Antibody variants against ribosome maturation factor RimM

The target was RimM from Thermosipho melanesiensis: MIKTLHELLKDKVPIAVLGKTHGLNGELRLFPLTNMPEVIESLEEVFIYNEKVKKLLIGRIIHMSLANGYYIVKFRGIDTLNDAKKFVGSTLYIEKSRLPILSSDEYYFYEVIGMKVYDEKGIFLGNIDEVIQTGSNDVFVINKDTKDEILIPVIKEYVLQIDKKSNKIVVKLPEWLD

The starting antibody Fv, numbered sequentially along each chain, was: VH: QVQLQESGPGLVKPSETLSLTCTVSGFSNSDLALHWVRQAPGKGLEWLGVISRSGKTRYNTPFTSRLTISVDTSKNQFSLKLSSVTAADTAVYYCARGTHEYITHWGQGTLVTVSS VL: EIVLTQSPDFQSVTPKEKVTITCRASQSGYGIVHWYQQKPDQSPKLLIKHNKGLLSGIPSRFSGSGSGTDFTLTINSLEAEDAATYYCQQGSSGSLTFGQGTKLEIK

Predicted starting complex, target first:
């Protein structure tokens, strides 16, 4: 019996995306989807999904180095440029149970993606579609690539509450949008 | 495909009002903000202001006393009026469509010369 | 008010060389910049949004990076068609600010 993609991924979380190839020996660029670098840097075994191939594979990372804004990774068995090209655009997953437990005022990106966002008056603004790391604070992207796109810096002035249990975030809108 | 086209007089006399119209066309359900940006010959880009679909405006600080941006929804047109112009207002004027944070589509621009 | 200062103002470059353009903000805003390319006699074109998000159709030799108040646009093997003026830009609640621009010419 072939499991659906939903069934294969229900207990897993996306933690990175593979970008372009690096070099001639099968290396790939890795872009984190998590705000915790220790999770990325400790990866050994991951699930690899590529929408073009529609297969979920197990990959073992044998080498990783940090570059400016991404990692360069080497997988066991991916040894040539042609091998690596097949994996460009793949998403890496791990089991949710492998994530560290965070304090109540911390979050993983996957926890906030899709959360409902409201202003102080309870008006629904949209959903978190992306979190951007800027080096000083994260930025929530609400309704990405739509007319209602809003960027909110994740600082106490603008993000008033993150309620993981209720799947709800309360923000203070920038002055012009209010 | 979204298209923006600026129109208006290419020559304006000093102390008069510069008036431009931007016509937005193309197949789009987007409510993206409309910006006006200008570029003096040989100089950089200067943001003038923005109008939302609901008619809320924000102007760059040096222009708050002289600039009016408005919308005519019946004609799908956006307008810029800049009063009391001088030679320093000579520029290519762009209308541009974007979010509240960046611009995704630019018009072709129209040169407006302020001269006696 | 945020001022974006680019460096250099002008650079004459040889094809195939790496080019780095910097953008410095006068204060920490959202920590996000966008980059535009304007070829002679053309309208500007968005290259990169959200620091490093390359737009569809933009060659992979372009990349963006940066954090806080310091941002970089890199062209990792200049081609002749890249001769243009490049602008960084920040938005804040609808207001936009552009850097003064960096003009690249081909030697």

All structures and outcomes described here came from computation, and none was measured experimentally.

Design 1. Heavy-chain R58N, in CDR-H2, was expected to leave affinity for RimM about where it started. Asparagine lay against target W176, as arginine had. The pose shifted, and new contacts included a hydrogen bond from heavy-chain K56 to the backbone of target E175. These brought no net benefit, so the starting antibody remained the parent, the best design so far.

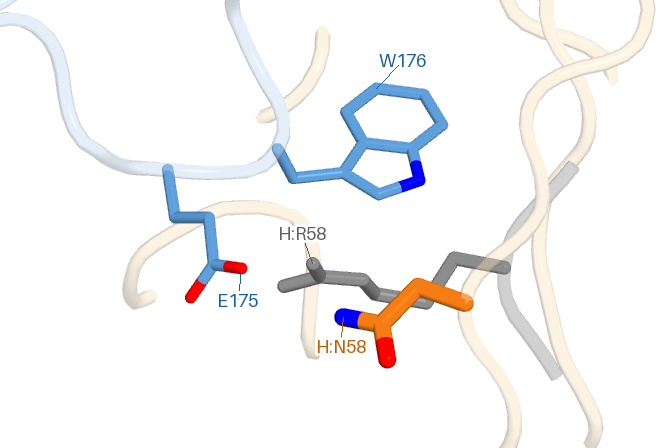
Heavy-chain R58N is shown with target E175 and W176, with the old side chain gray, the new one orange and target residues blue. Dashes in these pictures mark polar contacts in a single prediction; the text counts only contacts that most of the models share.

Design 2. The predicted affinity of the heavy-chain T57V variant was maintained. This CDR-H2 threonine had only grazed target W176, and the similarly sized valine made no lasting contact, suggesting that there was little to lose here. The mutation was not kept.

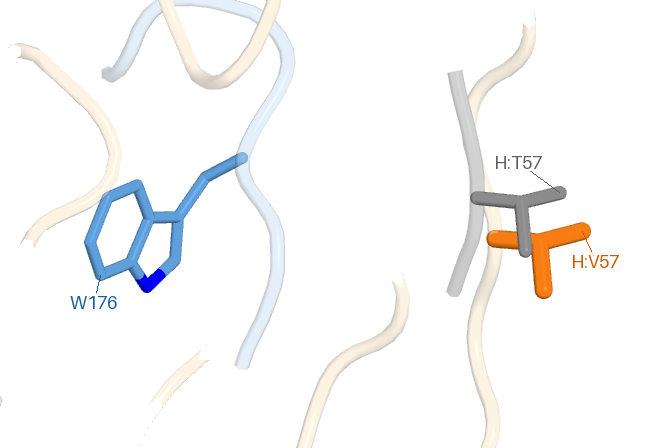
Heavy-chain T57V is shown with target W176.

Design 3. Next came heavy-chain Y102H, in CDR-H3, which tended to leave modelled binding alone. Tyrosine had hydrogen-bonded to target E149, which histidine scarcely reached. Light-chain K49 gained a salt bridge with that glutamate, perhaps compensating. The parent was unchanged.

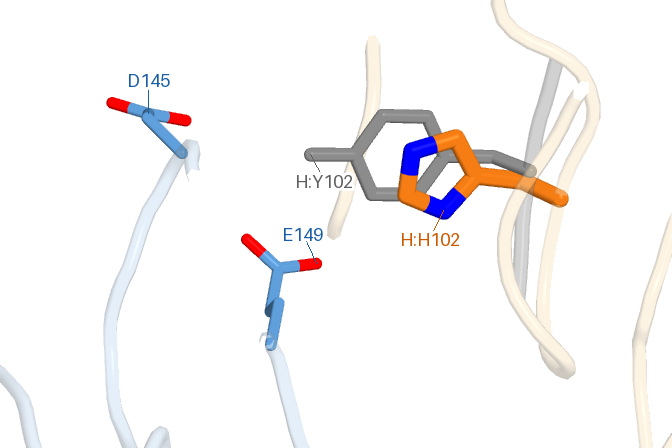
Heavy-chain Y102H is shown with target D145 and E149.

Design 4. The antibody carrying light-chain S93D, in CDR-L3, outperformed the parent in predicted binding. Serine had rested against target W176, whereas aspartate only brushed it, so the local contacts did not explain the gain. A new hydrogen bond elsewhere, between heavy-chain S52 and target D178, may have contributed. This design became the parent.

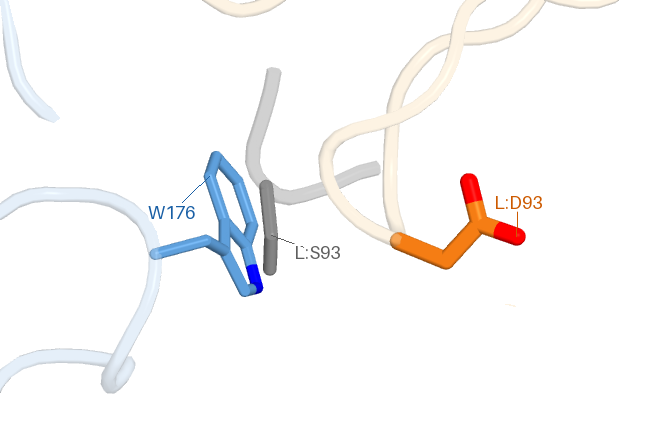
Light-chain S93D is shown with target W176, with the old binder laid onto the new pose.

Design 5. Heavy-chain E101Y, in CDR-H3, left the antibody a stronger predicted binder. Glutamate had made only glancing contact with target L151. Tyrosine packed against target E149, I150, L151 and W176 and hydrogen-bonded to the backbone of L151. An aromatic ring probably suited this largely nonpolar patch better than a carboxylate, which is costly to bury. The mutation was carried forward.

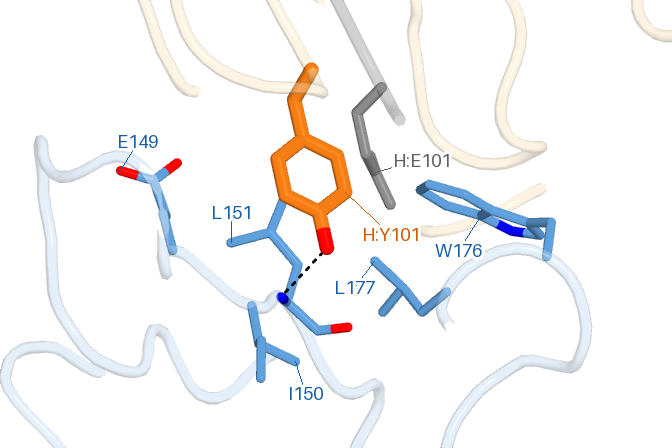
Heavy-chain E101Y is shown with target E149, I150, L151, W176 and L177.

Design 6. Heavy-chain Y101R was expected to lower affinity sharply. The parent's tyrosine had supplied both packing and a hydrogen bond around target L151, but the arginine variant could not be placed reliably on RimM, leaving its contacts unknown. A flexible, charged side chain was plausibly a poor substitute for the ring. Tyrosine stayed.

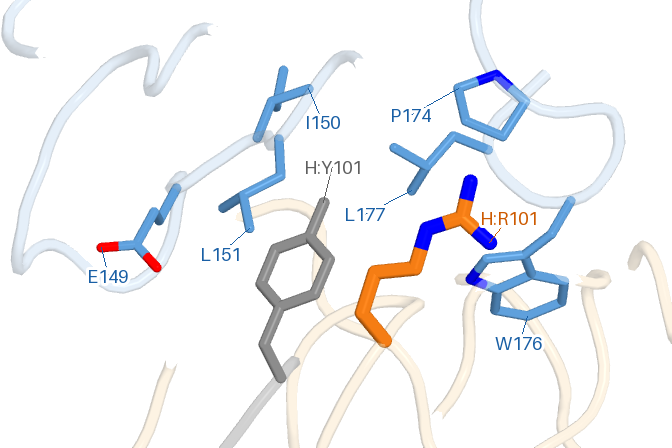
Heavy-chain Y101R is shown with target E149, I150, L151, P174, W176 and L177.

Design 7. The computed affinity of the light-chain I32T variant decreased. This CDR-L1 isoleucine had sat against target V139, while threonine met target I132 instead. Heavy-chain Y101 also lost its packing with target I150, as did light-chain Y30 with target L151. The smaller, more polar residue seemed to loosen the surrounding hydrophobic contacts, and it was not retained.

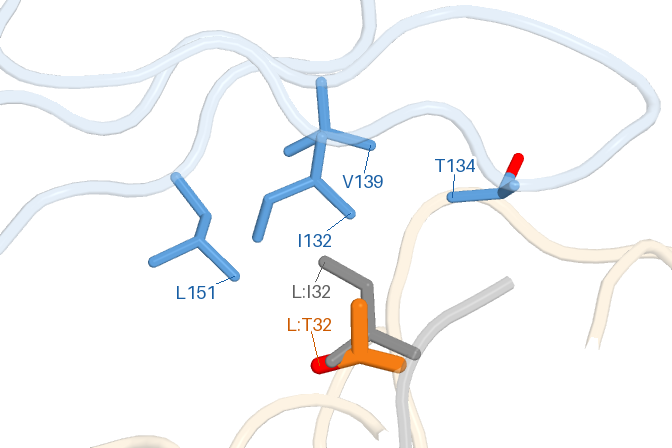
Light-chain I32T is shown with target I132, T134, V139 and L151.

Design 8. Next came light-chain S92K, in CDR-L3, which was predicted to worsen binding greatly. The serine's backbone had hydrogen-bonded to target W176, whereas lysine held no consistent contact with RimM. Lysine has the same backbone groups, so its bulk or charge may have disturbed how the loop sat. Neighbouring light-chain D93 gained packing against target W176 without making up the loss, and the parent stood.

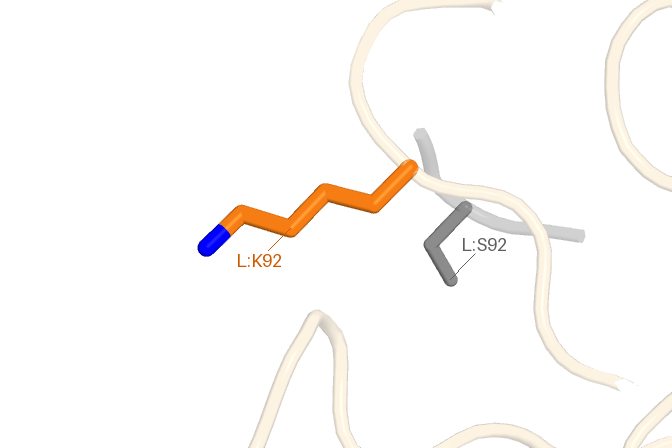
Light-chain S92K is shown with no target residue close enough to be drawn.

Design 9. The antibody carrying light-chain Y30L, in CDR-L1, roughly matched the parent in modelled binding. Leucine covered target L151 and P153, just as tyrosine had. This suggested that the position needed nonpolar surface more than a ring or hydroxyl. The parent kept its tyrosine.

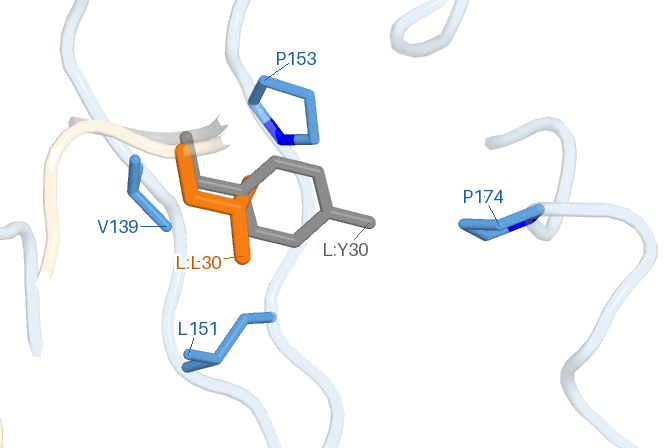
Light-chain Y30L is shown with target V139, L151, P153 and P174.

Design 10. Heavy-chain Y102F left the antibody about as good a predicted binder as before. In this parent, tyrosine hydrogen-bonded to target D145. Phenylalanine, lacking the hydroxyl, merely skimmed target E149, while heavy-chain R58 gained a hydrogen bond to the backbone of target W176. As with histidine earlier, the tyrosine's bond appeared dispensable. The mutation was not adopted.

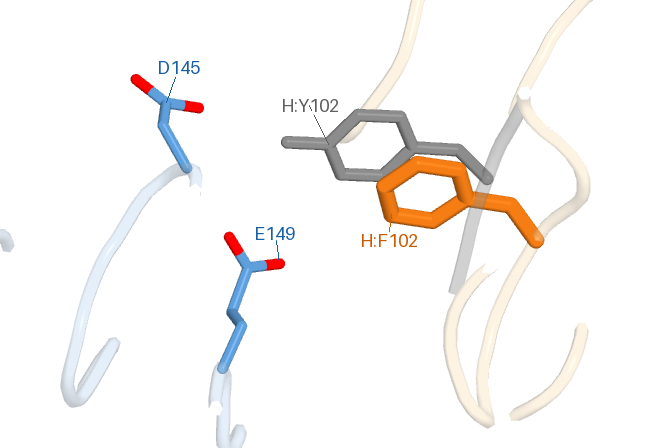
Heavy-chain Y102F is shown with target D145 and E149.

Design 11. Heavy-chain D31I, in CDR-H1, was expected to leave affinity essentially intact. Aspartate had shared a backbone-to-backbone hydrogen bond with target K147, and isoleucine made no persistent contact. That bond apparently contributed little, and the parent remained as it was.

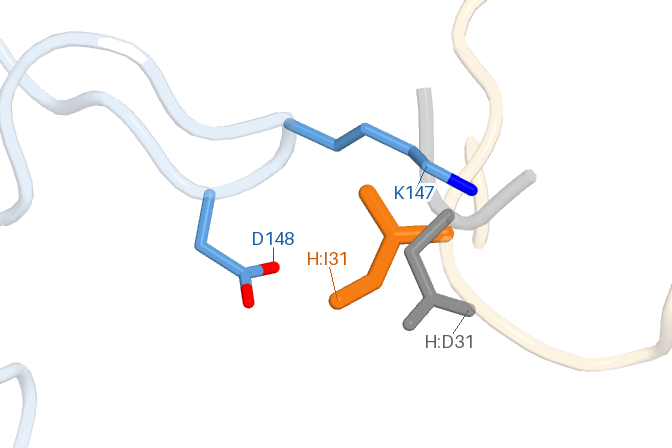
Heavy-chain D31I is shown with target K147 and D148, with the old binder laid onto the new pose.

Design 12. The predicted affinity of the heavy-chain L32Y variant increased greatly. This CDR-H1 leucine had hardly reached target D145 and K147, but tyrosine settled against K147. Aromatic rings can pack well along a lysine side chain, which may explain part of the gain. CDR-H3 may have helped too, since heavy-chain H100 gained a hydrogen bond to target D178 and heavy-chain Y102 gained packing with target E149. This design became the parent.

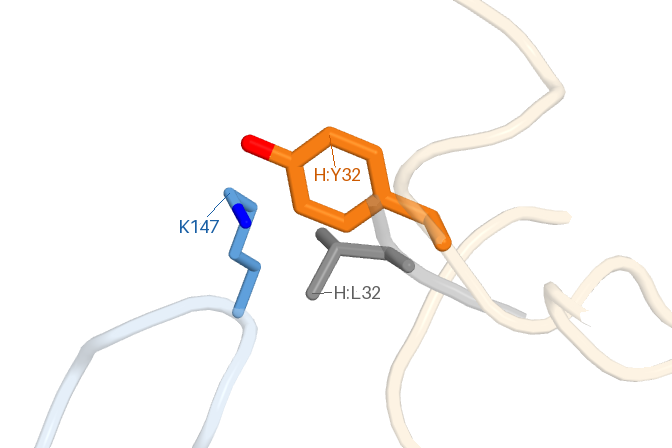
Heavy-chain L32Y is shown with target K147, with the old binder laid onto the new pose.

Design 13. Next came heavy-chain Y101L, which tended to worsen computed binding. Leucine preserved the packing with target L151 and W176 but lost target I150 and the hydrogen bond to the L151 backbone. New contacts elsewhere, including light-chain I32 against target I132, did not compensate. Hydrophobicity alone seemed insufficient, so tyrosine was retained.

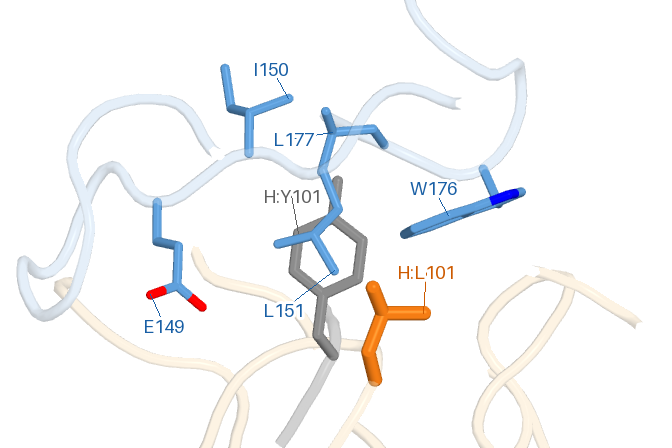
Heavy-chain Y101L is shown with target E149, I150, L151, W176 and L177.

Design 14. The antibody carrying heavy-chain Y101F underperformed the parent in predicted binding. Phenylalanine still lay against target I150, L151 and W176 and even added L177, but the hydrogen bond to the target L151 backbone disappeared. Because the two side chains differ only by a hydroxyl, this was the clearest indication that the bond mattered. The mutation was set aside.

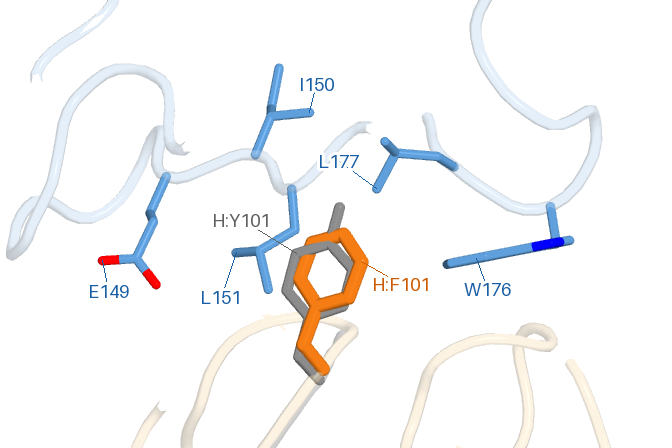
Heavy-chain Y101F is shown with target E149, I150, L151, W176 and L177.

Design 15. Heavy-chain Y101A left the antibody a much weaker predicted binder. Alanine kept none of the tyrosine's contacts. In addition, heavy-chain H100 lost its hydrogen bond to target D178, and light-chain Y30 came away from target L151. The large side chain therefore seemed to support neighbouring contacts as well as making its own. The parent was kept.

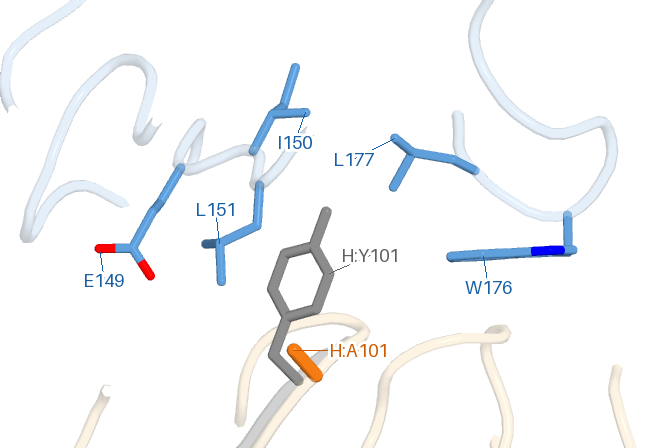
Heavy-chain Y101A is shown with target E149, I150, L151, W176 and L177.

The best overall was design 12, which combined light-chain S93D with heavy-chain E101Y and L32Y and was predicted to bind far better than the start. Its sequence was: VH: QVQLQESGPGLVKPSETLSLTCTVSGFSNSDYALHWVRQAPGKGLEWLGVISRSGKTRYNTPFTSRLTISVDTSKNQFSLKLSSVTAADTAVYYCARGTHYYITHWGQGTLVTVSS VL: EIVLTQSPDFQSVTPKEKVTITCRASQSGYGIVHWYQQKPDQSPKLLIKHNKGLLSGIPSRFSGSGSGTDFTLTINSLEAEDAATYYCQQGSDGSLTFGQGTKLEIK

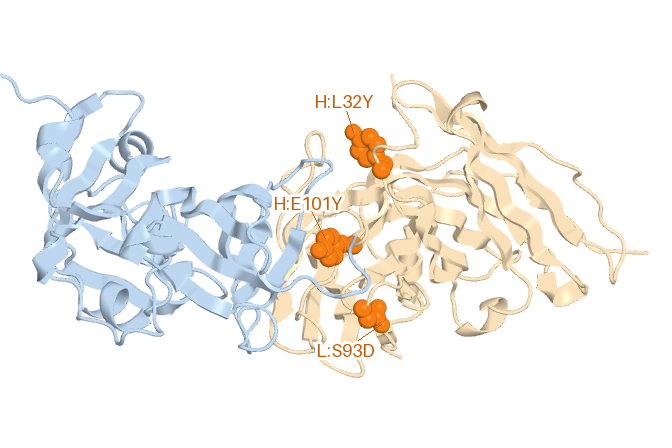
The whole final complex is shown with the target pale blue, the binder pale orange and the side chains that differ from the start as orange spheres.

Against RimM, the predictions favored tyrosine at heavy-chain 101, packing against target I150, L151 and W176 and hydrogen-bonding to the L151 backbone. They also favored tyrosine at heavy-chain 32 against target K147, and nonpolar isoleucine at light-chain 32 against target V139. In CDR-L3, they preferred a small serine at light-chain 92 and, for less clear reasons, aspartate at light-chain 93. Either tyrosine or leucine served at light-chain 30, and heavy-chain 31, 57, 58 and 102 tolerated the substitutions tried. The predictions argued against lysine at light-chain 92, threonine at light-chain 32, and replacing heavy-chain Y101 with a charged, small or purely hydrophobic side chain.